Q: The target is 2-oxoglutarate-acceptor oxidoreductase subunit OorD, from bacteria.
Target sequence: MKSAVTKTKPESGESGGTGTARKPEKPRKRYRPFIIRAWCKNCGICAAFCPKQVYRRDDAGAHVEKPEECIGCRFCEMHCPDLAISVQEWDAAPGENVP
Starting binder sequence: PKYLILEFIRDVREVYEEAEERYRRIIRRLLIEVERAYNRVSESLSLEEHLDILHRILVEFRRRLTNPERRMYFTRVALELMRRARERVIRLQQ

The predicted pose of the binder on its target:
């Protein structure tokens, strides 16, 4: 009568191909920043602060140049003095590229 | 005319009702500021100008928060409030 004990391992029905935890290996979160142009004051903080160098600056302000490099740390959201940046997140399919 | 600000007030009340006790006071203070802005803002301003007023309120409110934990919480709230307000402007312009 120890069948319940032998089934302490996670079931595979939670998410396609899920291992022992809920879903750590299958669904990947993707991230990209979105900049509200009207509110950007071209202070340069986001470009300087981004650990993955997602941004580039020019005379019009900061631009998202390498969205695929974004790791979702959200430092840009916290440090943008004008709240002009929002980091979008979604569940990526296996092999899906960030647009 | 002031529909955008009224909906924003409604959103702030929702945040207040769902907030943890330790954050309720700062959300209540935000609500008071937005309600005062509603009473002062001209009906003749465009939707974009109303949105900019709400944005400025959020920016200045965050600037006054000195506690890092409250700033972090408020940043998440403010970004969601702005997302909703911007979406309403887009919908109204269709």
Every structure and every effect on binding discussed here is computed, taken from a structure prediction model's own judgement of the interface, and none of it is measured. The starting binder is the first template. My supervisor asked me to check this step, so I would be grateful for your help: with the mutations Arg62 to Leu and Arg86 to Lys together, is it a better binder than the template?

A: No, it's predicted to be the poorer binder, so the template stays as it is. In the template, Arg62 on binder helix 3 hydrogen-bonds to the backbone of target Glu77, Met78 and Cys80 and lies against target Leu83. Leu62 keeps only the Leu83 contact. On helix 4, Arg86 rests on target Ile36 and Trp39, while Lys86 makes only slight contact with Ile36 and Ser86. Binder Arg76 also loses its salt bridge with target Glu77. A likely reason is that leucine's side chain has no polar group to replace arginine's hydrogen bonds, but the two mutations can't be separated here.

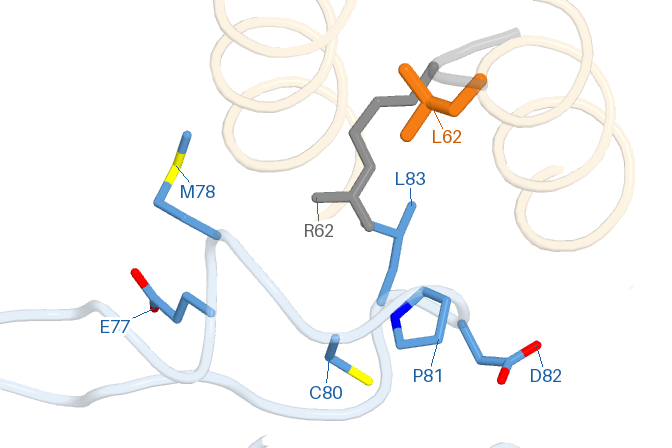
Close-up of Arg62 to Leu, with the old side chain in gray, the new one in orange, and target residues Glu77, Met78, Cys80, Pro81, Asp82 and Leu83 in blue. Here and below, any dashes link polar atoms that lie close in one sampled model; some don't hold up in repeat predictions, and the text doesn't count them.

Q: Describe how the Leu79 to Asn variant binds the target compared with the template.

A: It is predicted to bind more tightly, and it becomes the new template. Residue 79 sits on binder helix 4, where Leu79 lies against target Glu77. Asn79 instead hydrogen-bonds to the backbone of Glu77, and binder Arg86 gains a hydrogen bond to target Ser86. There is a cost: Arg62 loses its hydrogen bonds to the backbone of Glu77, Met78 and Cys80. The gain probably reflects a polar side chain suiting this polar spot better than a greasy one.

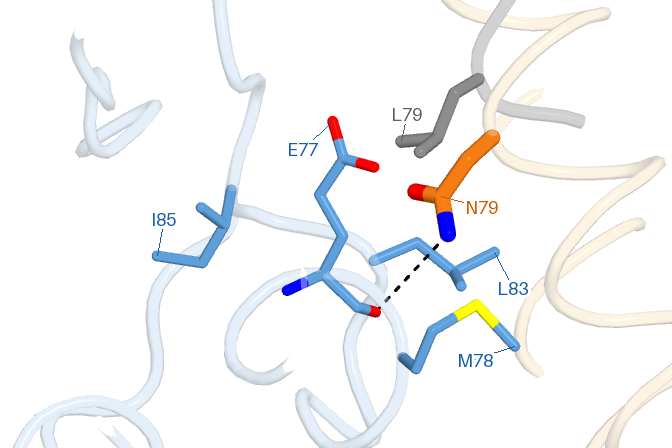
Close-up of Leu79 to Asn, showing target residues Glu77, Met78, Leu83 and Ile85.

Q: Would the binder bind better or worse after His55 to Arg?

A: Worse, according to the prediction, and the template is kept. His55, on binder helix 3, lies against target Trp39 and hydrogen-bonds to the backbone of target Asp82. Arg55 keeps both contacts, and binder Arg62 even regains a hydrogen bond to the backbone of Met78. What counts against the mutation may be charge, since Arg55 now sits near target Lys41, which is also positive.

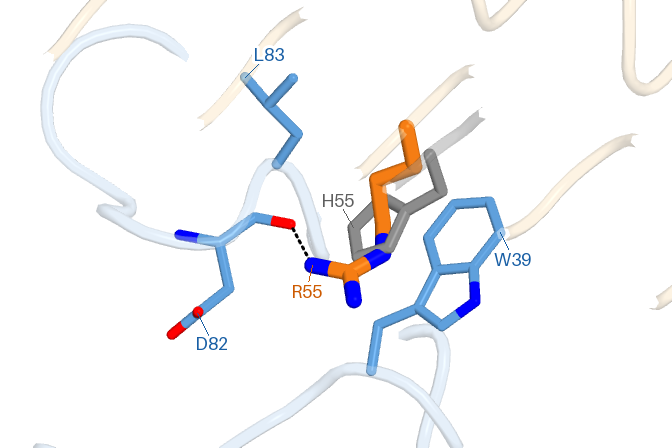
Close-up of His55 to Arg, showing target residues Trp39, Asp82 and Leu83.

Q: Should Val59 to Asp be considered a gain-of-binding variant?

A: No, it is predicted to lose binding, and by a large margin, so the template is unchanged. Val59 is on binder helix 3, in contact with target Asp82 and Leu83. With Asp59 the model no longer settles on a reliable placement for this residue, so there are no new contacts to read. The likely problem is a negative side chain placed where the neighbors are an acidic residue and a greasy one.

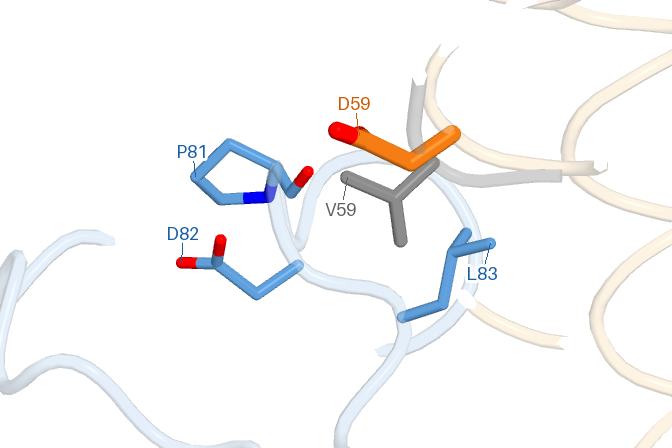
Close-up of Val59 to Asp, showing target residues Pro81, Asp82 and Leu83.

Q: My supervisor wants this one checked too: is the Asn79 to Phe version a better binder than the template?

A: No, it's predicted to be a much poorer binder, and the template keeps Asn79. The hydrogen bond from Asn79 to the backbone of target Glu77 disappears. Phe79 instead lies against target Phe34, Ile36, Ala84, Ile85 and Ser86, and the whole binder shifts in its modelled position. Arg62 recovers some contacts, but Asp52 loses its hydrogen bond to target Trp39, and Thr75 and Arg76 come away from Met78. Phenylalanine is probably too bulky here to be accommodated without disturbing the neighboring contacts.

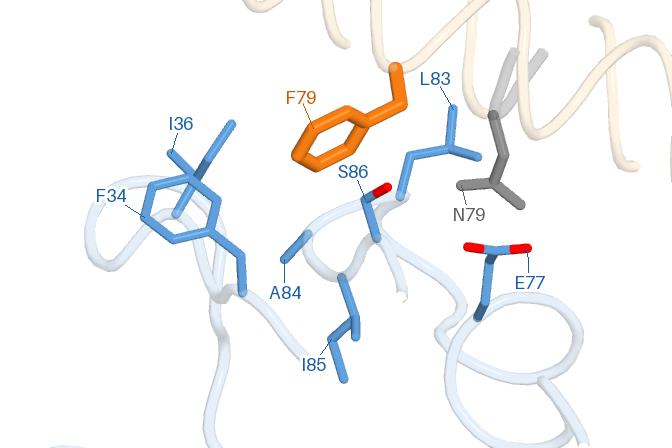
Close-up of Asn79 to Phe, showing target residues Phe34, Ile36, Glu77, Leu83, Ala84, Ile85 and Ser86.

Q: Describe how the variant carrying both Leu51 to Val and Met82 to Gln binds the target compared with the template.

A: It is predicted to bind far more weakly, so neither mutation is carried forward. Leu51 on helix 3 and Met82 on helix 4 both rest on target Trp39. Val51 and Gln82 still touch that tryptophan, and Gln82 adds a hydrogen bond to the backbone of target Leu83. However, Arg86 loses both its contact with Trp39 and its hydrogen bond to Ser86. A smaller side chain and a more polar one may cover the aromatic ring less well, though this step can't say which mutation matters more.

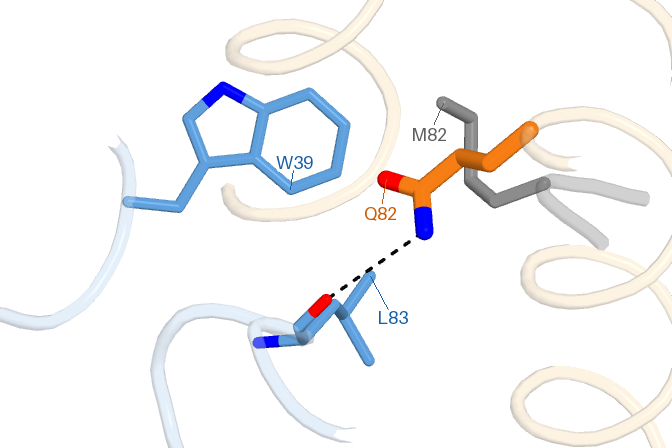
Close-up of Met82 to Gln, showing target residues Trp39 and Leu83.

Q: Would the binder bind better or worse after Leu51 to Met, made alone?

A: Worse, the model expects, and the template keeps Leu51. Met51 still lies against target Trp39, just as Leu51 does from helix 3. The recorded difference is next door, where binder Arg86 no longer rests on Trp39. Methionine is also greasy and similar in size, so the contacts give no clear reason why it should disturb its neighbor.

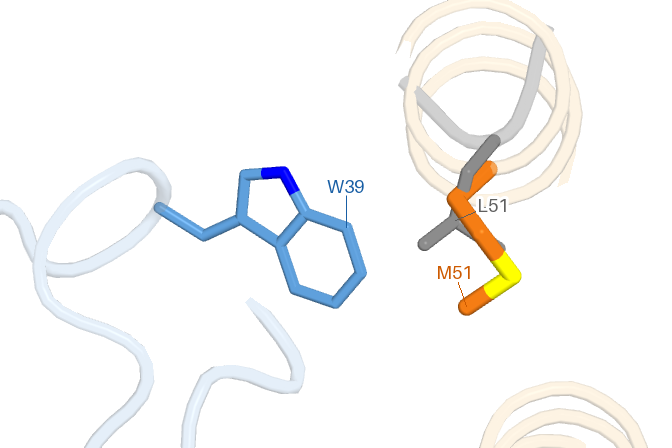
Close-up of Leu51 to Met, showing target residue Trp39.

Q: Should the pair Lys2 to Arg and Thr75 to Ser be considered a gain-of-binding variant?

A: Yes, it is predicted to gain binding, and both mutations enter the template. Residue 2, on helix 1, has no lasting contact with the target as either lysine or arginine. Thr75, on helix 4, lies against target Met78; Ser75 keeps that contact and adds a hydrogen bond to the Met78 backbone. Binder Arg62 gains a hydrogen bond to the same backbone. Serine's smaller size may let it sit closer, which makes position 75 the likelier source of the gain, but the pair was not split.

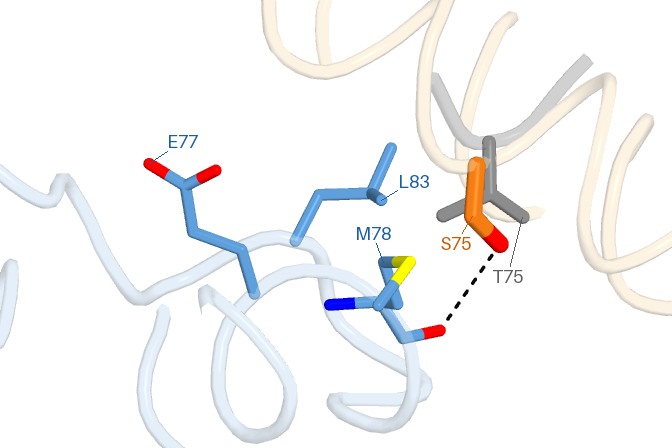
Close-up of Thr75 to Ser, showing target residues Glu77, Met78 and Leu83.

Q: My supervisor also asks about Arg62 to Thr: is that version a better binder than the template?

A: No, it's predicted to be a far poorer binder, and Arg62 stays. In the template, Arg62 reaches from helix 3 to hydrogen-bond with the backbone of target Met78. With Thr62 the model gives no dependable placement for the residue. Threonine can form hydrogen bonds too, but it is much shorter and uncharged, so it probably can't stand in for arginine here.

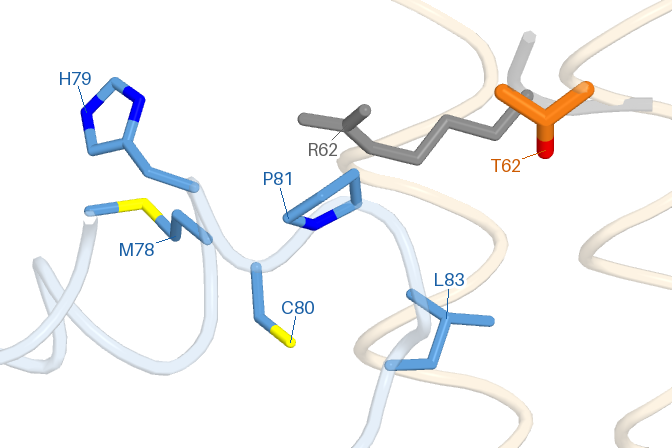
Close-up of Arg62 to Thr, showing target residues Met78, His79, Cys80, Pro81 and Leu83.

Q: Describe how the variant with Glu49 to Gly and His55 to Arg binds the target compared with the template.

A: It is modelled as the weaker binder, so the template is not changed. Residue 49, on helix 3, has no lasting target contact before or after. Arg55 keeps the Trp39 contact and the hydrogen bond to the Asp82 backbone, then adds a contact with Leu83 and a salt bridge with Asp82. It also sits near the like-charged Lys41. Elsewhere, Arg62 trades its Met78 hydrogen bond for ones to the backbone of Cys80 and Pro81, and Arg76 leaves Met78. The contacts don't explain the drop well. Glycine tends to loosen helices, which may contribute.

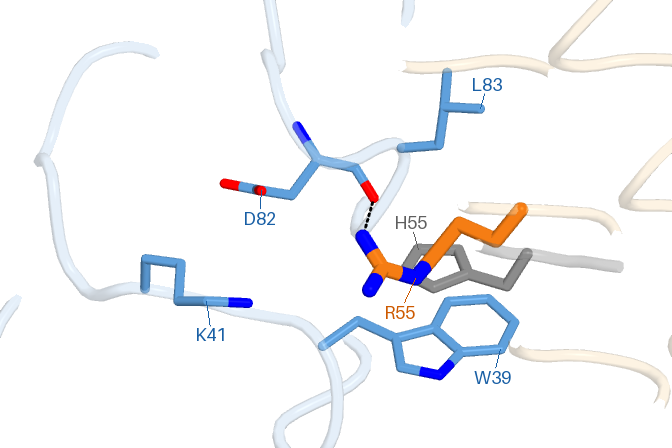
Close-up of His55 to Arg, showing target residues Trp39, Lys41, Asp82 and Leu83.

Q: Would the binder bind better or worse after Arg13 to Glu together with His55 to Arg?

A: Neither; binding is predicted to be about the same, and the template stands. Residue 13, on helix 1, makes no lasting contact with the target in either form. Arg55 again holds Trp39 and the Asp82 backbone, reaches Leu83 and lies near Lys41, this time without a salt bridge to Asp82. Arg62 again swaps Met78 for the backbone of Cys80 and Pro81. Gains and losses may simply cancel, and the contacts don't show what Glu13 contributes.

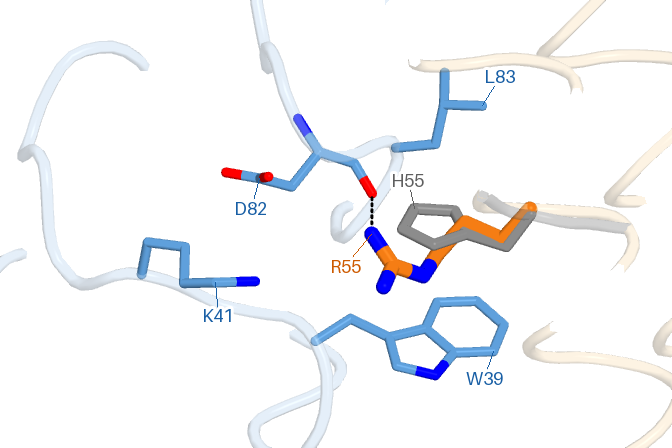
Close-up of His55 to Arg, with the old binder laid onto the new pose and target residues Trp39, Lys41, Asp82 and Leu83 shown.

Q: Should the combination of Arg62 to Trp and Ser75 to Thr be considered a gain-of-binding variant?

A: No, it is predicted to lose a great deal of binding, and the template keeps Arg62 and Ser75. Both residues hydrogen-bond to the backbone of target Met78 in the template, and Ser75 also lies against Met78. After the change, the model can't place either residue reliably. Tryptophan is bulky and lacks arginine's charge, a plausible reason for the loss, but the share due to Thr75 is unknown.

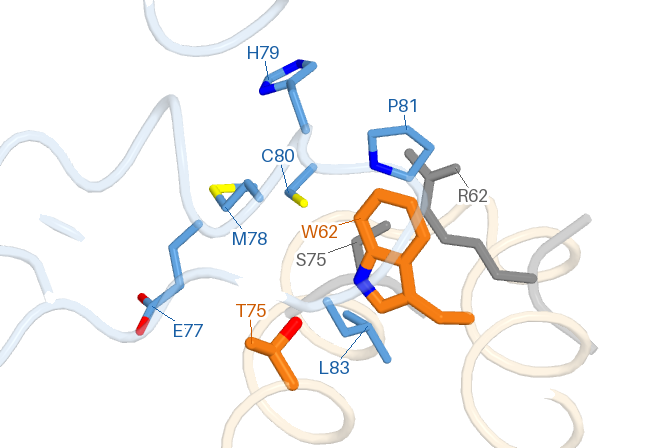
Close-up of Arg62 to Trp and Ser75 to Thr, showing target residues Glu77, Met78, His79, Cys80, Pro81 and Leu83.

Q: My supervisor asks about Pro68 to Tyr: is this version a better binder than the template?

A: No, they're predicted to be on par, and the template keeps Pro68. The proline, on helix 4, has no lasting target contact. Tyr68 forms a hydrogen bond to target His79, but binder Arg76 loses its contact with Met78. The new contact may be offset by the lost one.

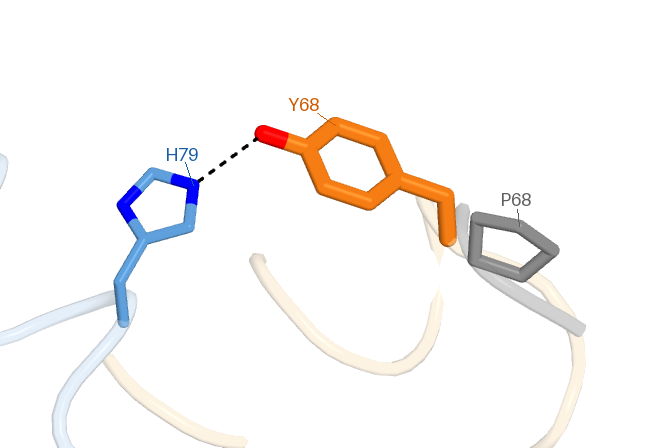
Close-up of Pro68 to Tyr, showing target residue His79.

Q: Describe how the variant with Leu58 to Tyr and Arg62 to Met binds the target compared with the template.

A: It is predicted to bind much more weakly, so both mutations are dropped. Both positions are on helix 3. Leu58 lies against target Leu83, whereas Tyr58 only grazes it. Met62 touches Pro81 and Leu83 but loses arginine's hydrogen bond to the Met78 backbone, and Ser75 loses its packing against Met78. Methionine offers greasy contact without arginine's charge, which probably hurts, though Tyr58 may share the blame.

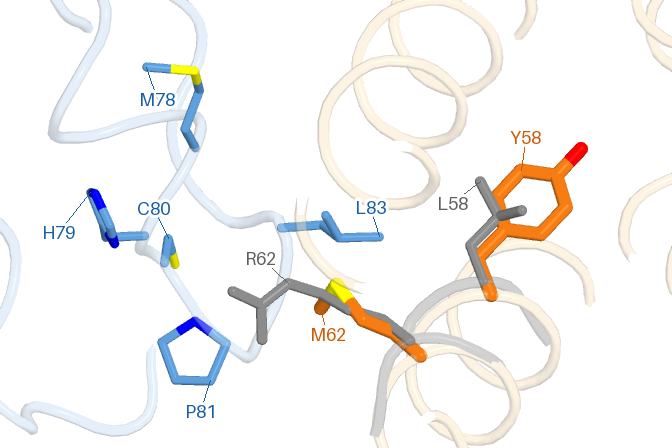
Close-up of Arg62 to Met and Leu58 to Tyr, showing target residues Met78, His79, Cys80, Pro81 and Leu83.

Q: Would the binder bind better or worse after Asp52 to Asn?

A: Neither; the prediction is similar binding, and the template keeps Asp52. From helix 3, Asp52 hydrogen-bonds to target Trp39, and Asn52 does the same. The two side chains are nearly the same size, so the hydrogen bond seems to matter here more than the negative charge.

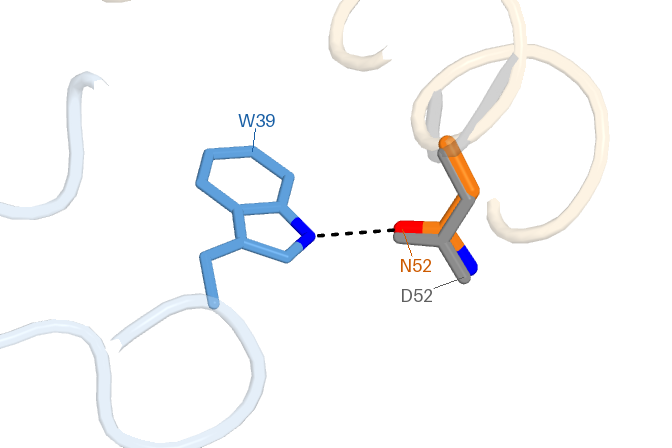
Close-up of Asp52 to Asn, showing target residue Trp39.

Q: Should Arg62 to Leu with Arg83 to His be considered a gain-of-binding variant?

A: No, it is predicted to lose binding heavily, and the template is retained. Leu62 rests on target Leu83 but gives up the hydrogen bond to the Met78 backbone. Arg83, on helix 4, has no lasting target contact, and His83 only brushes Ser86 and Gln88. The modelled pose shifts and Ser75 comes away from Met78. Losing arginine's polar, charged group is a likely cause, but His83 can't be ruled out.

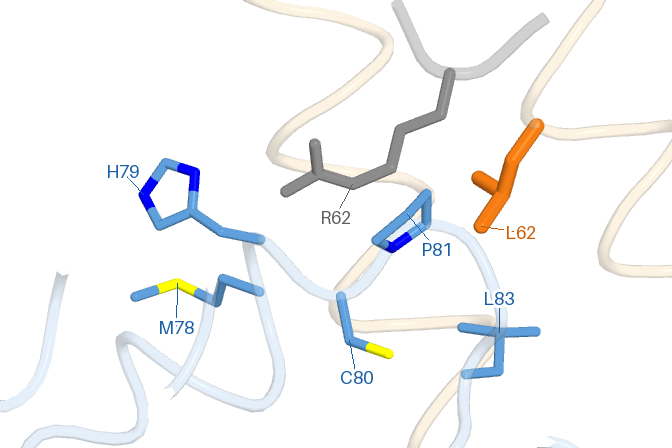
Close-up of Arg62 to Leu, showing target residues Met78, His79, Cys80, Pro81 and Leu83.

Q: Which design is the best overall, and what does it suggest this target wants from a binder?

A: The best is the template formed at the Lys2 to Arg and Thr75 to Ser step, which also carries Leu79 to Asn. It is predicted to bind better than the starting design.
Best binder sequence: PRYLILEFIRDVREVYEEAEERYRRIIRRLLIEVERAYNRVSESLSLEEHLDILHRILVEFRRRLTNPERRMYFSRVANELMRRARERVIRLQQ

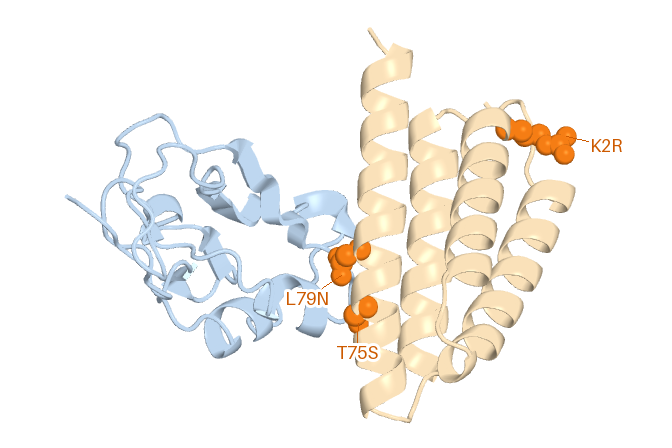
The whole final complex, with the target in pale blue, the binder in pale orange, and the side chains that differ from the start, Arg2, Ser75 and Asn79, as orange spheres.

Q: Which positions carry the interface, and what should each one hold?

A: The predictions favor a greasy cover over target Trp39, with Leu51 and Met82 in place. Even the mild change of Leu51 to Met is predicted to cost binding. Position 52 needs a hydrogen-bonding partner for that tryptophan, and Asp or Asn serves equally. His55 is best left alone: Arg55 never comes out ahead, with or without a companion mutation.

Around target Asp82 and Leu83, Val59 should stay greasy, and an acid there is to be avoided. Leu58 also touches Leu83, but it was changed only alongside Arg62.

Position 62 favors arginine, which can reach the target's backbone around Met78. Thr alone is predicted to be far worse, and Leu, Met and Trp all fall short in combinations. Still, the Asn79 step improved the prediction while Arg62 lost hydrogen bonds, so counting them is not enough.

On helix 4, position 79 favors a small polar side chain: Asn is predicted to beat Leu, and bulky Phe does badly. Ser75 looks favorable beside Met78, though its credit is shared with Arg2. Arg86 touches Ile36, Trp39 and Ser86 and seems worth keeping, but its change to Lys was tried only together with Arg62 to Leu.